Q: How can a small protein grip a surface where oily and aromatic side chains lie among charges of both signs? This site, on a phospholipase C/D domain-containing protein from Clostridium, poses that problem.

The target: MGYFMVHLKVAENLLKNNTKIKDTNAFYKGSLAPDAIMFREGCLRSEKSTTHFCVGDEGWGYYTNYEQWENSLNLSIVNYDDMVNSDFLFGYYAHILTDIAYSSRFWTPTRITEDKEYIDAYLKDIAEIDSRLFEDLENKEMLWSELKNSKNYCLHNLFNENDLSILIDEMIDNIYYNRKSNPNHEFKVITPTDMTDFIDKMVSKISSSQFRVQA

The starting 70-residue binder: MEDLRSLFRLLYRFLVQQVRRAEERGDDSGEDLQLLLFLFVAEFDDGGDDDDDVDSVFERVLELYRSGEQ

Structure prediction before any mutation:
Amino acid sequence: MGYFMVHLKVAENLLKNNTKIKDTNAFYKGSLAPDAIMFREGCLRSEKSTTHFCVGDEGWGYYTNYEQWENSLNLSIVNYDDMVNSDFLFGYYAHILTDIAYSSRFWTPTRITEDKEYIDAYLKDIAEIDSRLFEDLENKEMLWSELKNSKNYCLHNLFNENDLSILIDEMIDNIYYNRKSNPNHEFKVITPTDMTDFIDKMVSKISSSQFRVQA
Amino acid sequence: MEDLRSLFRLLYRFLVQQVRRAEERGDDSGEDLQLLLFLFVAEFDDGGDDDDDVDSVFERVLELYRSGEQ
């Protein structure tokens, strides 16, 4: 689906254009939190479907009823309105809405080809785009420090604070350790412009959503 | 199912170590290892049910692990 830098770039751009977000650290942590269980000991992949409010029995990575998934997101997120920081929940909403759109725009069209070479080319393009988004992410040293040192969160029955803490540590210390782009990479399936356009559309969609207006 | 997940985490940690070692040495393989690490994590993130099929990324990381043990 969307990878760490897609979600962080969407969050960064929302913060530049949205004066309603007051707790920046909560918002960034919310923007990562639907994936919190990724490194949990004993985690099942099916638990990602639950933390992302997926509906149906297709399995993680195979949901294609995007309207039903978005409906589920809108209905499920309100159950937490009074239980956690509202900027954290907005980040959580933004992450899942981005994953729904990412699945529709990029992943499902690629997966259904069943063409191994095409899927491999897609993944290599995405890996390079992810590295370039990482290089473009502003104030990484400050962001990394704040993510490691600020308050953590849980959502009842979904994940605990330790799950989110581990995800953040693995992202910062291991996955993005000295990550560098390759200027010689040749894009075959998805370009940086395709991703920049997607991120801009997501920022517009999330900014205009009723999630925060009605609160 | 649990055996495969245990192997996934073992290979993830192995691959993280290989990236760090390559960077400390200034090894030319560092970029290829970073790509492989991303692909390995992406397969976990994009995959459906754990299944009977072993994908090419998983096989490549497993081969790297086996040759490193020899």

A: It has to cover the oily patches without leaving buried charges unpaired. Here, two binder helices and a loop meet the target. All structures and binding effects are computed, and none has been checked by experiment. Each mutant is compared with the parent, the best design so far.

Q: How does the binder mutant Glu23Arg/Gly48Leu affect recognition of the target?

A: Predicted recognition suffers. Glu23, in the first helix, lies against target Tyr177 and hydrogen-bonds to Asn178; arginine only rests on Asn178. In the loop, Gly48 makes backbone hydrogen bonds to target Arg45 and Trp60, while leucine merely grazes Tyr62. Either loss could matter.

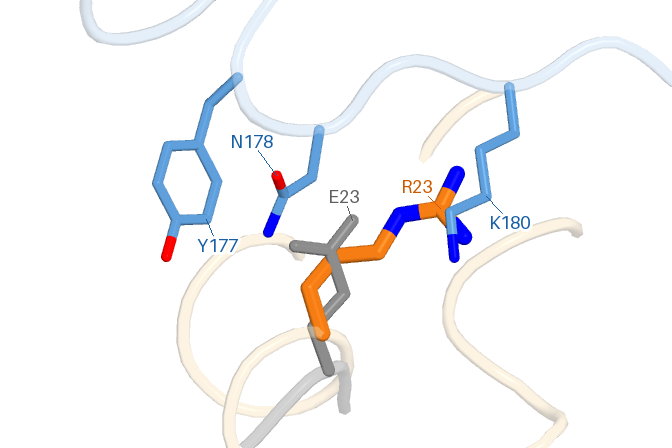
Glu23Arg near target Tyr177, Asn178 and Lys180, with the old side chain gray, the new one orange and target residues blue. The close-ups each come from a single predicted structure, whose polar contacts are dashed; only those that persist from model to model count as bonds in the text.

Q: Is binding lost with Phe44Tyr/Val54Lys?

A: No, the model predicts a gain, and this becomes the parent. In the second helix, Tyr44 stays against target Arg45 but loses phenylalanine's backbone bond there and its contact with Met38. Lys54 only brushes target Lys116. Neither explains the gain, though binder Phe8 now reaches target Phe39.

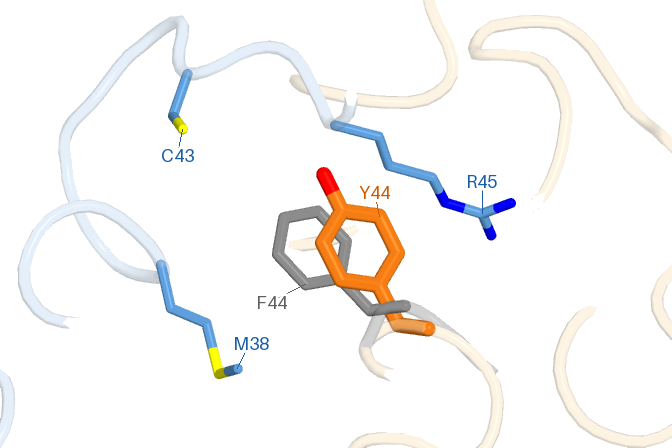
Phe44Tyr with target Met38, Cys43 and Arg45.

Q: Does Tyr12Arg/Gln34His/Ala42Leu improve or worsen binding?

A: It worsens predicted binding sharply, and the binder shifts. Arg12 stays on target Phe39 and turns tyrosine's hydrogen bond to Glu170 into a salt bridge. His34 bonds to the backbone of target Tyr177 instead of Asn174 and Ile175. Leu42, like alanine, touches target Tyr3. The shift costs binder Arg20 and Glu23 their hydrogen bonds, but no single change can be blamed.

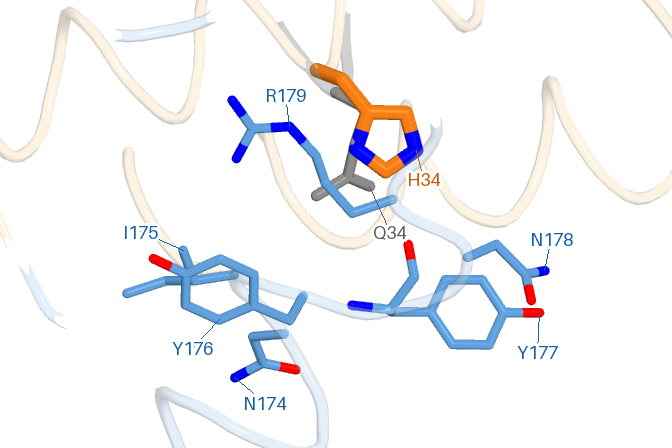
Gln34His beside target residues Asn174 through Arg179.

Q: What happens to recognition with Phe8Met/Glu23Arg/Tyr44Ser/Asp50Thr?

A: It is predicted to suffer. Met8 loses the aromatic contact with target Phe39, Ser44 holds target Arg45 only through a backbone bond, and Thr50 lets go of Leu44 and Arg45. Arg23 trades a hydrogen bond to target Tyr177 for one to the Asn178 backbone. Removing two rings plausibly thins the packing.

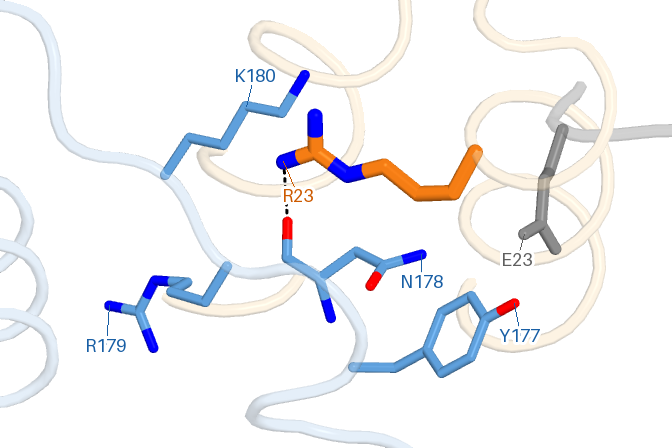
Glu23Arg with target Tyr177, Asn178, Arg179 and Lys180.

Q: Does Val16Tyr/Asp46Tyr/Asp50Asn/Asp55Glu cost binding?

A: Yes, predicted binding falls steeply, and the model cannot place the binder reliably. In the parent, Val16 touches target Asn174, Asp46 sits against Tyr3 and Trp107, and Asp50 and Asp55 engage Arg45. The bulky tyrosines may not fit, but that is a guess.

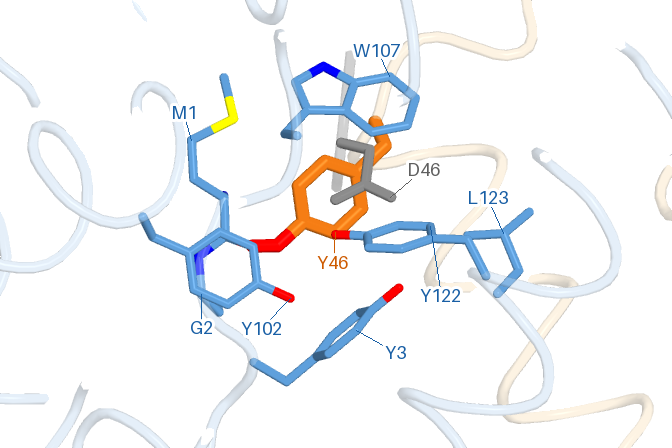
Asp46Tyr near target Tyr3, Trp107 and Tyr122.

Q: Can you tell me whether Arg9Trp/Asp50Glu helps or hurts?

A: Neither; it looks neutral in the model. Trp9 lies on target Phe39 and Glu41, giving up arginine's hydrogen bond and salt bridge to them. Glu50 loses contact with target Leu44 and Arg45. New packing may offset the lost bonds, or those bonds may matter little.

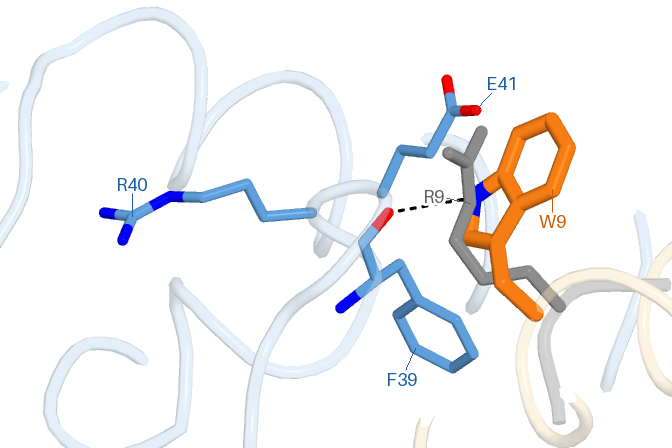
Arg9Trp with target Phe39, Arg40 and Glu41.

Q: Could you help me understand the effect of Arg5Asp/Phe38His/Ala42Leu on recognition?

A: Predicted recognition improves, giving a new parent. Asp5 keeps arginine's contact with target Leu44 and adds a backbone bond to Arg45, whose charge suits an acid. His38 still lies on target Tyr3, Ala127 and Arg179, and hydrogen-bonds to Asp130, which phenylalanine's ring cannot do. Leu42 reaches beyond target Tyr3 to the oily Leu123 and Ile126. All three make chemical sense, though Leu42 also appears in a much poorer mutant, so its benefit may depend on context.

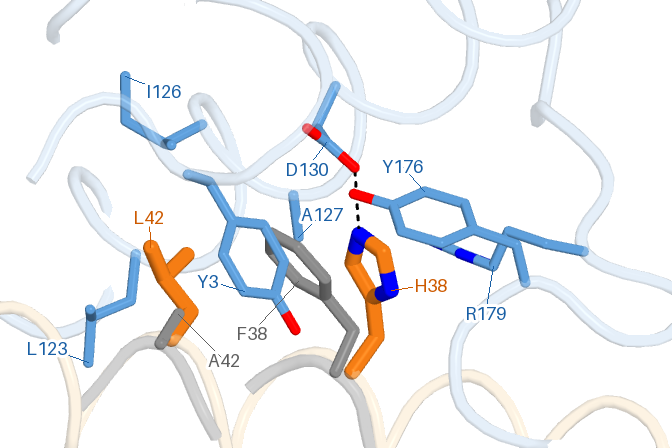
Phe38His and Ala42Leu among target Tyr3, Leu123, Ile126, Asp130 and Arg179.

Q: Is binding lost with Arg20Lys/Asp46Ala/Asp49Ala/Asp50Glu?

A: No, it is predicted to hold, and the parent stays. Lys20 drops the hydrogen bond to target Asn174, Ala49 the salt bridge to Arg45, and Glu50 the bonds to Tyr62. Ala46 loses target Tyr122 but keeps its packing and backbone bond with Trp107. These polar links seem dispensable, perhaps because water can replace them.

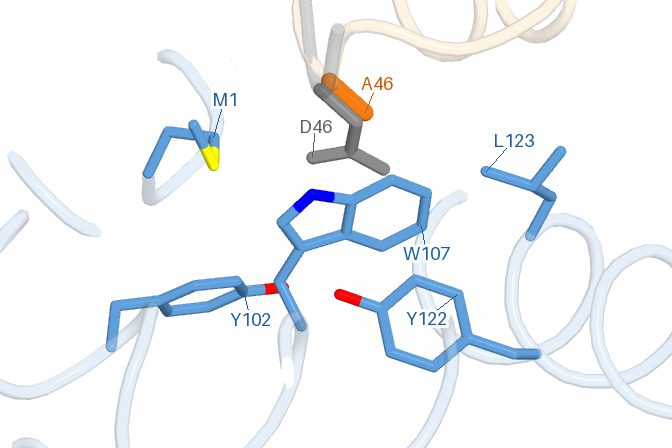
Asp46Ala with target Trp107, Tyr122 and Leu123.

Q: Is His38Asp/Val41Gln/Lys54Arg better or worse for binding?

A: Worse, by prediction. Asp38 forms a salt bridge with target Arg179 but abandons Tyr3, Ala127 and Asp130, whose charge may repel it. Gln41 exchanges valine's contact with target Tyr3 for Met38. Position 54 has no steady partner either way. One ion pair apparently cannot replace the lost packing.

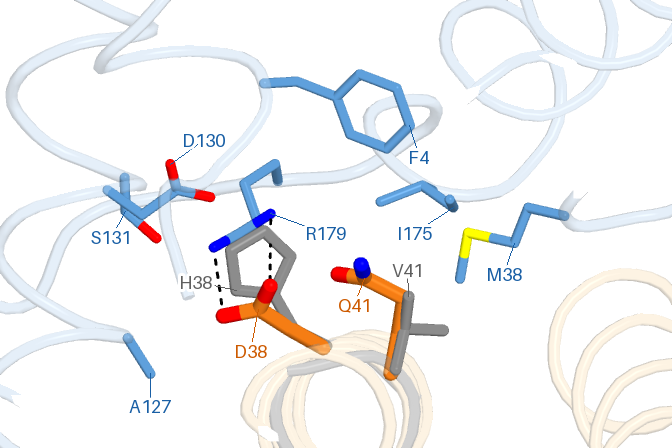
His38Asp and Val41Gln with target Met38, Asp130, Ile175 and Arg179.

Q: How well does Leu4Ile/Arg9Lys/Glu43Ala/Asp46Asn recognise the target?

A: Essentially as well as the parent, in the prediction. Ile4, like leucine, grazes target Arg45, and Lys9 keeps the bond to the Cys43 backbone. Ala43 loosens contact with target Leu123, while Asn46 loses Tyr122 but holds Trp107. Neither acid seems essential.

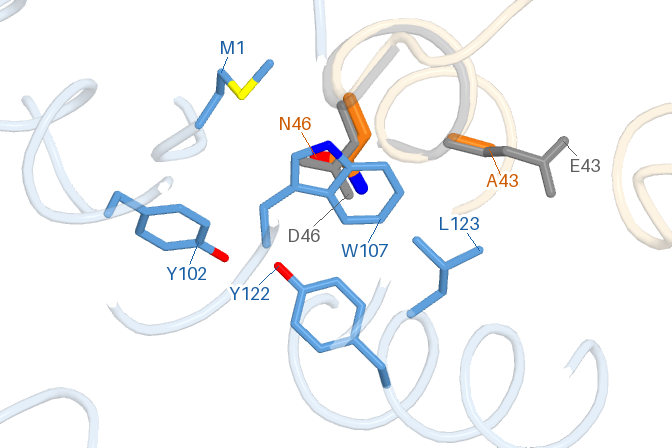
Asp46Asn and Glu43Ala near target Trp107, Tyr122 and Leu123.

Q: Does binding decline with Asp51His/Asp55Thr?

A: No, predicted binding is preserved, and the parent is unchanged. Neither loop aspartate has a steady partner. His51 just skims target Arg45, and Thr55 skims Lys116 and Asp120, so little is lost or gained.

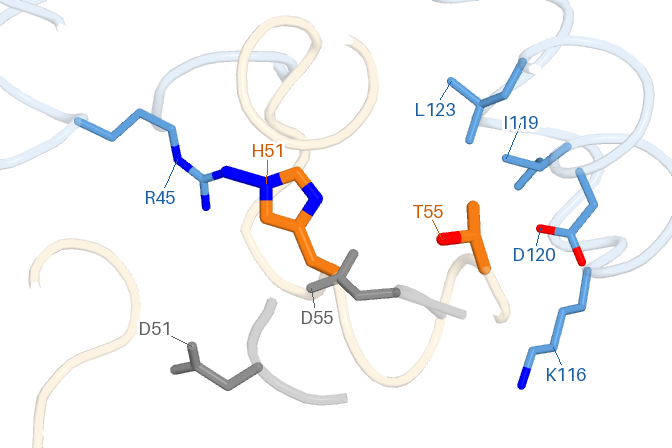
Asp55Thr and Asp51His near target Arg45, Lys116 and Asp120.

Q: Does His38Met/Tyr44Gln/Asp46Gln strengthen or weaken binding?

A: It weakens predicted binding greatly, and the binder repositions. Met38 of the binder leaves histidine's site by target Tyr3, Asp130 and Arg179 for Leu123 and Lys124. Gln44 moves from target Arg45 to hydrogen-bond with Asp35 and Lys48, and Gln46 retains only a glancing contact with Trp107. The flexible replacements may fail to hold the second helix in register.

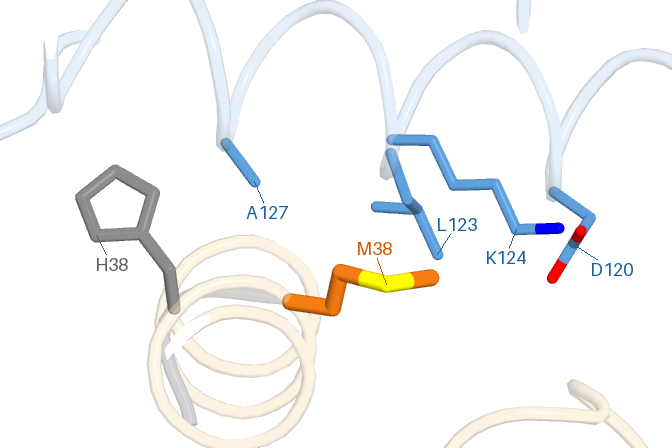
His38Met, with the old binder laid onto the new pose, near target Asp120, Leu123, Lys124 and Ala127.

Q: What does Glu31Arg/Leu37Asp/Leu42Arg/Tyr44Asn do to recognition?

A: Predicted recognition suffers badly, with no trustworthy placement of the binder. In the parent, Glu31 pairs with target Lys180, Leu37 grazes Asn174 and Ile175, Leu42 lies against Tyr3, Leu123 and Ile126, and Tyr44 covers Arg45. Reversing one charge and putting two more in place of leucines is probably costly, though the causes cannot be separated.

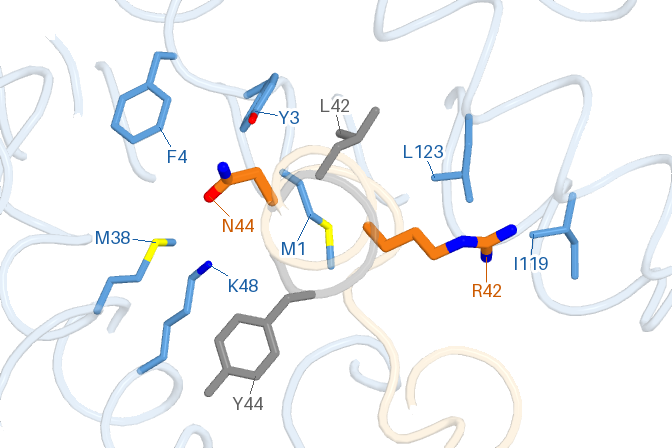
Leu42Arg and Tyr44Asn, laid onto the parent's pose, near target Tyr3, Met38 and Leu123.

Q: Is binding lost with Glu43Ala/Gly48Leu/Asp51His/Asp55Thr?

A: No, a gain is predicted, and this becomes the parent. Leu48 exchanges glycine's backbone bonds to target Trp60 and Tyr62 for one to Arg45, and settles against Trp107, whose ring suits an oily partner. Thr55 now hydrogen-bonds to target Asp120, Ala43 eases off Leu123, and His51 remains free. Those three changes appear in neutral mutants, which points toward Leu48. Yet Leu48 misses Trp107 in the earlier, poorer Glu23Arg/Gly48Leu, so the combination probably matters.

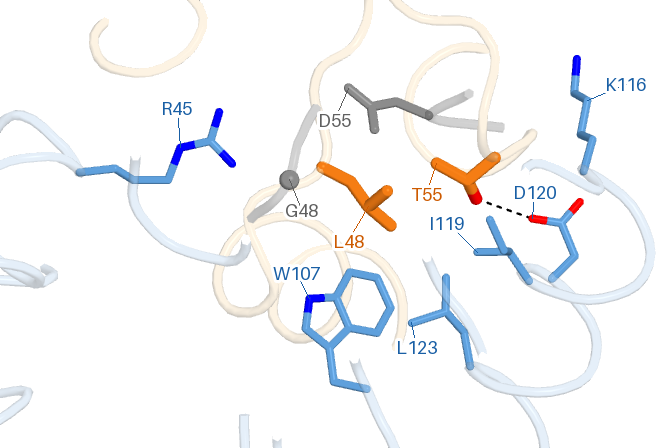
Gly48Leu and Asp55Thr, with the old binder laid onto the new pose, near target Arg45, Trp107 and Asp120.

Q: Does Arg9Gln/Val16Ile/Glu23Gln improve or worsen binding?

A: Neither, according to the model. Gln9 moves its hydrogen bonding from the backbone of target Arg40 to that of Met38 and Phe39. Ile16 keeps valine's contact with target Asn174, and Gln23 stays against Tyr177 without the hydrogen bond. The retained packing may be enough.

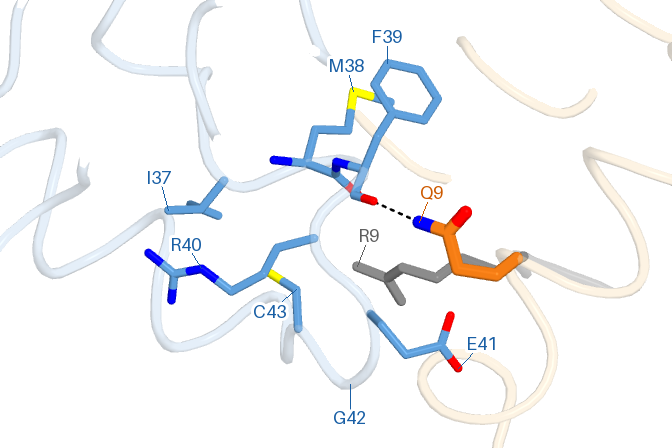
Arg9Gln beside target residues Ile37 through Cys43.

Q: How does recognition respond to Arg9Glu/Arg20Glu?

A: It looks essentially the same in the prediction. Glu9 loses target Arg40 but still touches Glu41, and Glu20 gives up hydrogen bonds to Asp173 and Asn174. Tolerance of both charge reversals suggests that these arginines contribute little.

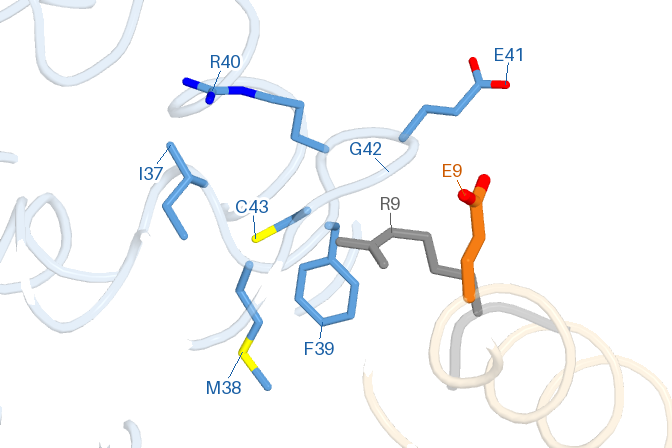
Arg9Glu beside target Phe39, Arg40, Glu41 and their neighbours.

Q: Which design comes out best overall?

A: The one carrying Arg5Asp/Phe38His/Ala42Leu/Glu43Ala/Phe44Tyr/Gly48Leu/Asp51His/Val54Lys/Asp55Thr. It is predicted to bind far better than the start, with a confidently modelled interface.

Its sequence: MEDLDSLFRLLYRFLVQQVRRAEERGDDSGEDLQLLLHLFVLAYDDGLDDHDDKTSVFERVLELYRSGEQ

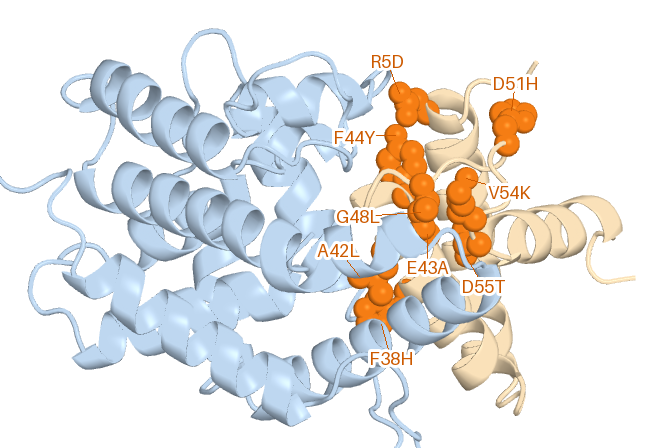
The whole final complex, with the target pale blue, the binder pale orange and side chains that differ from the start as orange spheres.

Q: What does this target want from a binder?

A: The predictions favor a well-packed second helix: a ring that can hydrogen-bond at position 38, between target Asp130 and Arg179, and oily side chains at 41 and 42, against Tyr3 and Ile126. They favor an aromatic at 44 and an acid at 5 by target Arg45, and binder Phe8 and Tyr12 on target Phe39. In the loop, they favor Leu48 where it can reach target Trp107, with Thr55 bonding to Asp120. Binder positions 9, 20 and 50 look permissive, and 46 accepts small residues.

The predictions disfavor mutants with charges replacing the second helix's leucines, rings removed at 8, 12, 38 or 44, larger residues at 46, or arginine at 23. Since every change comes with others, these preferences remain inferences.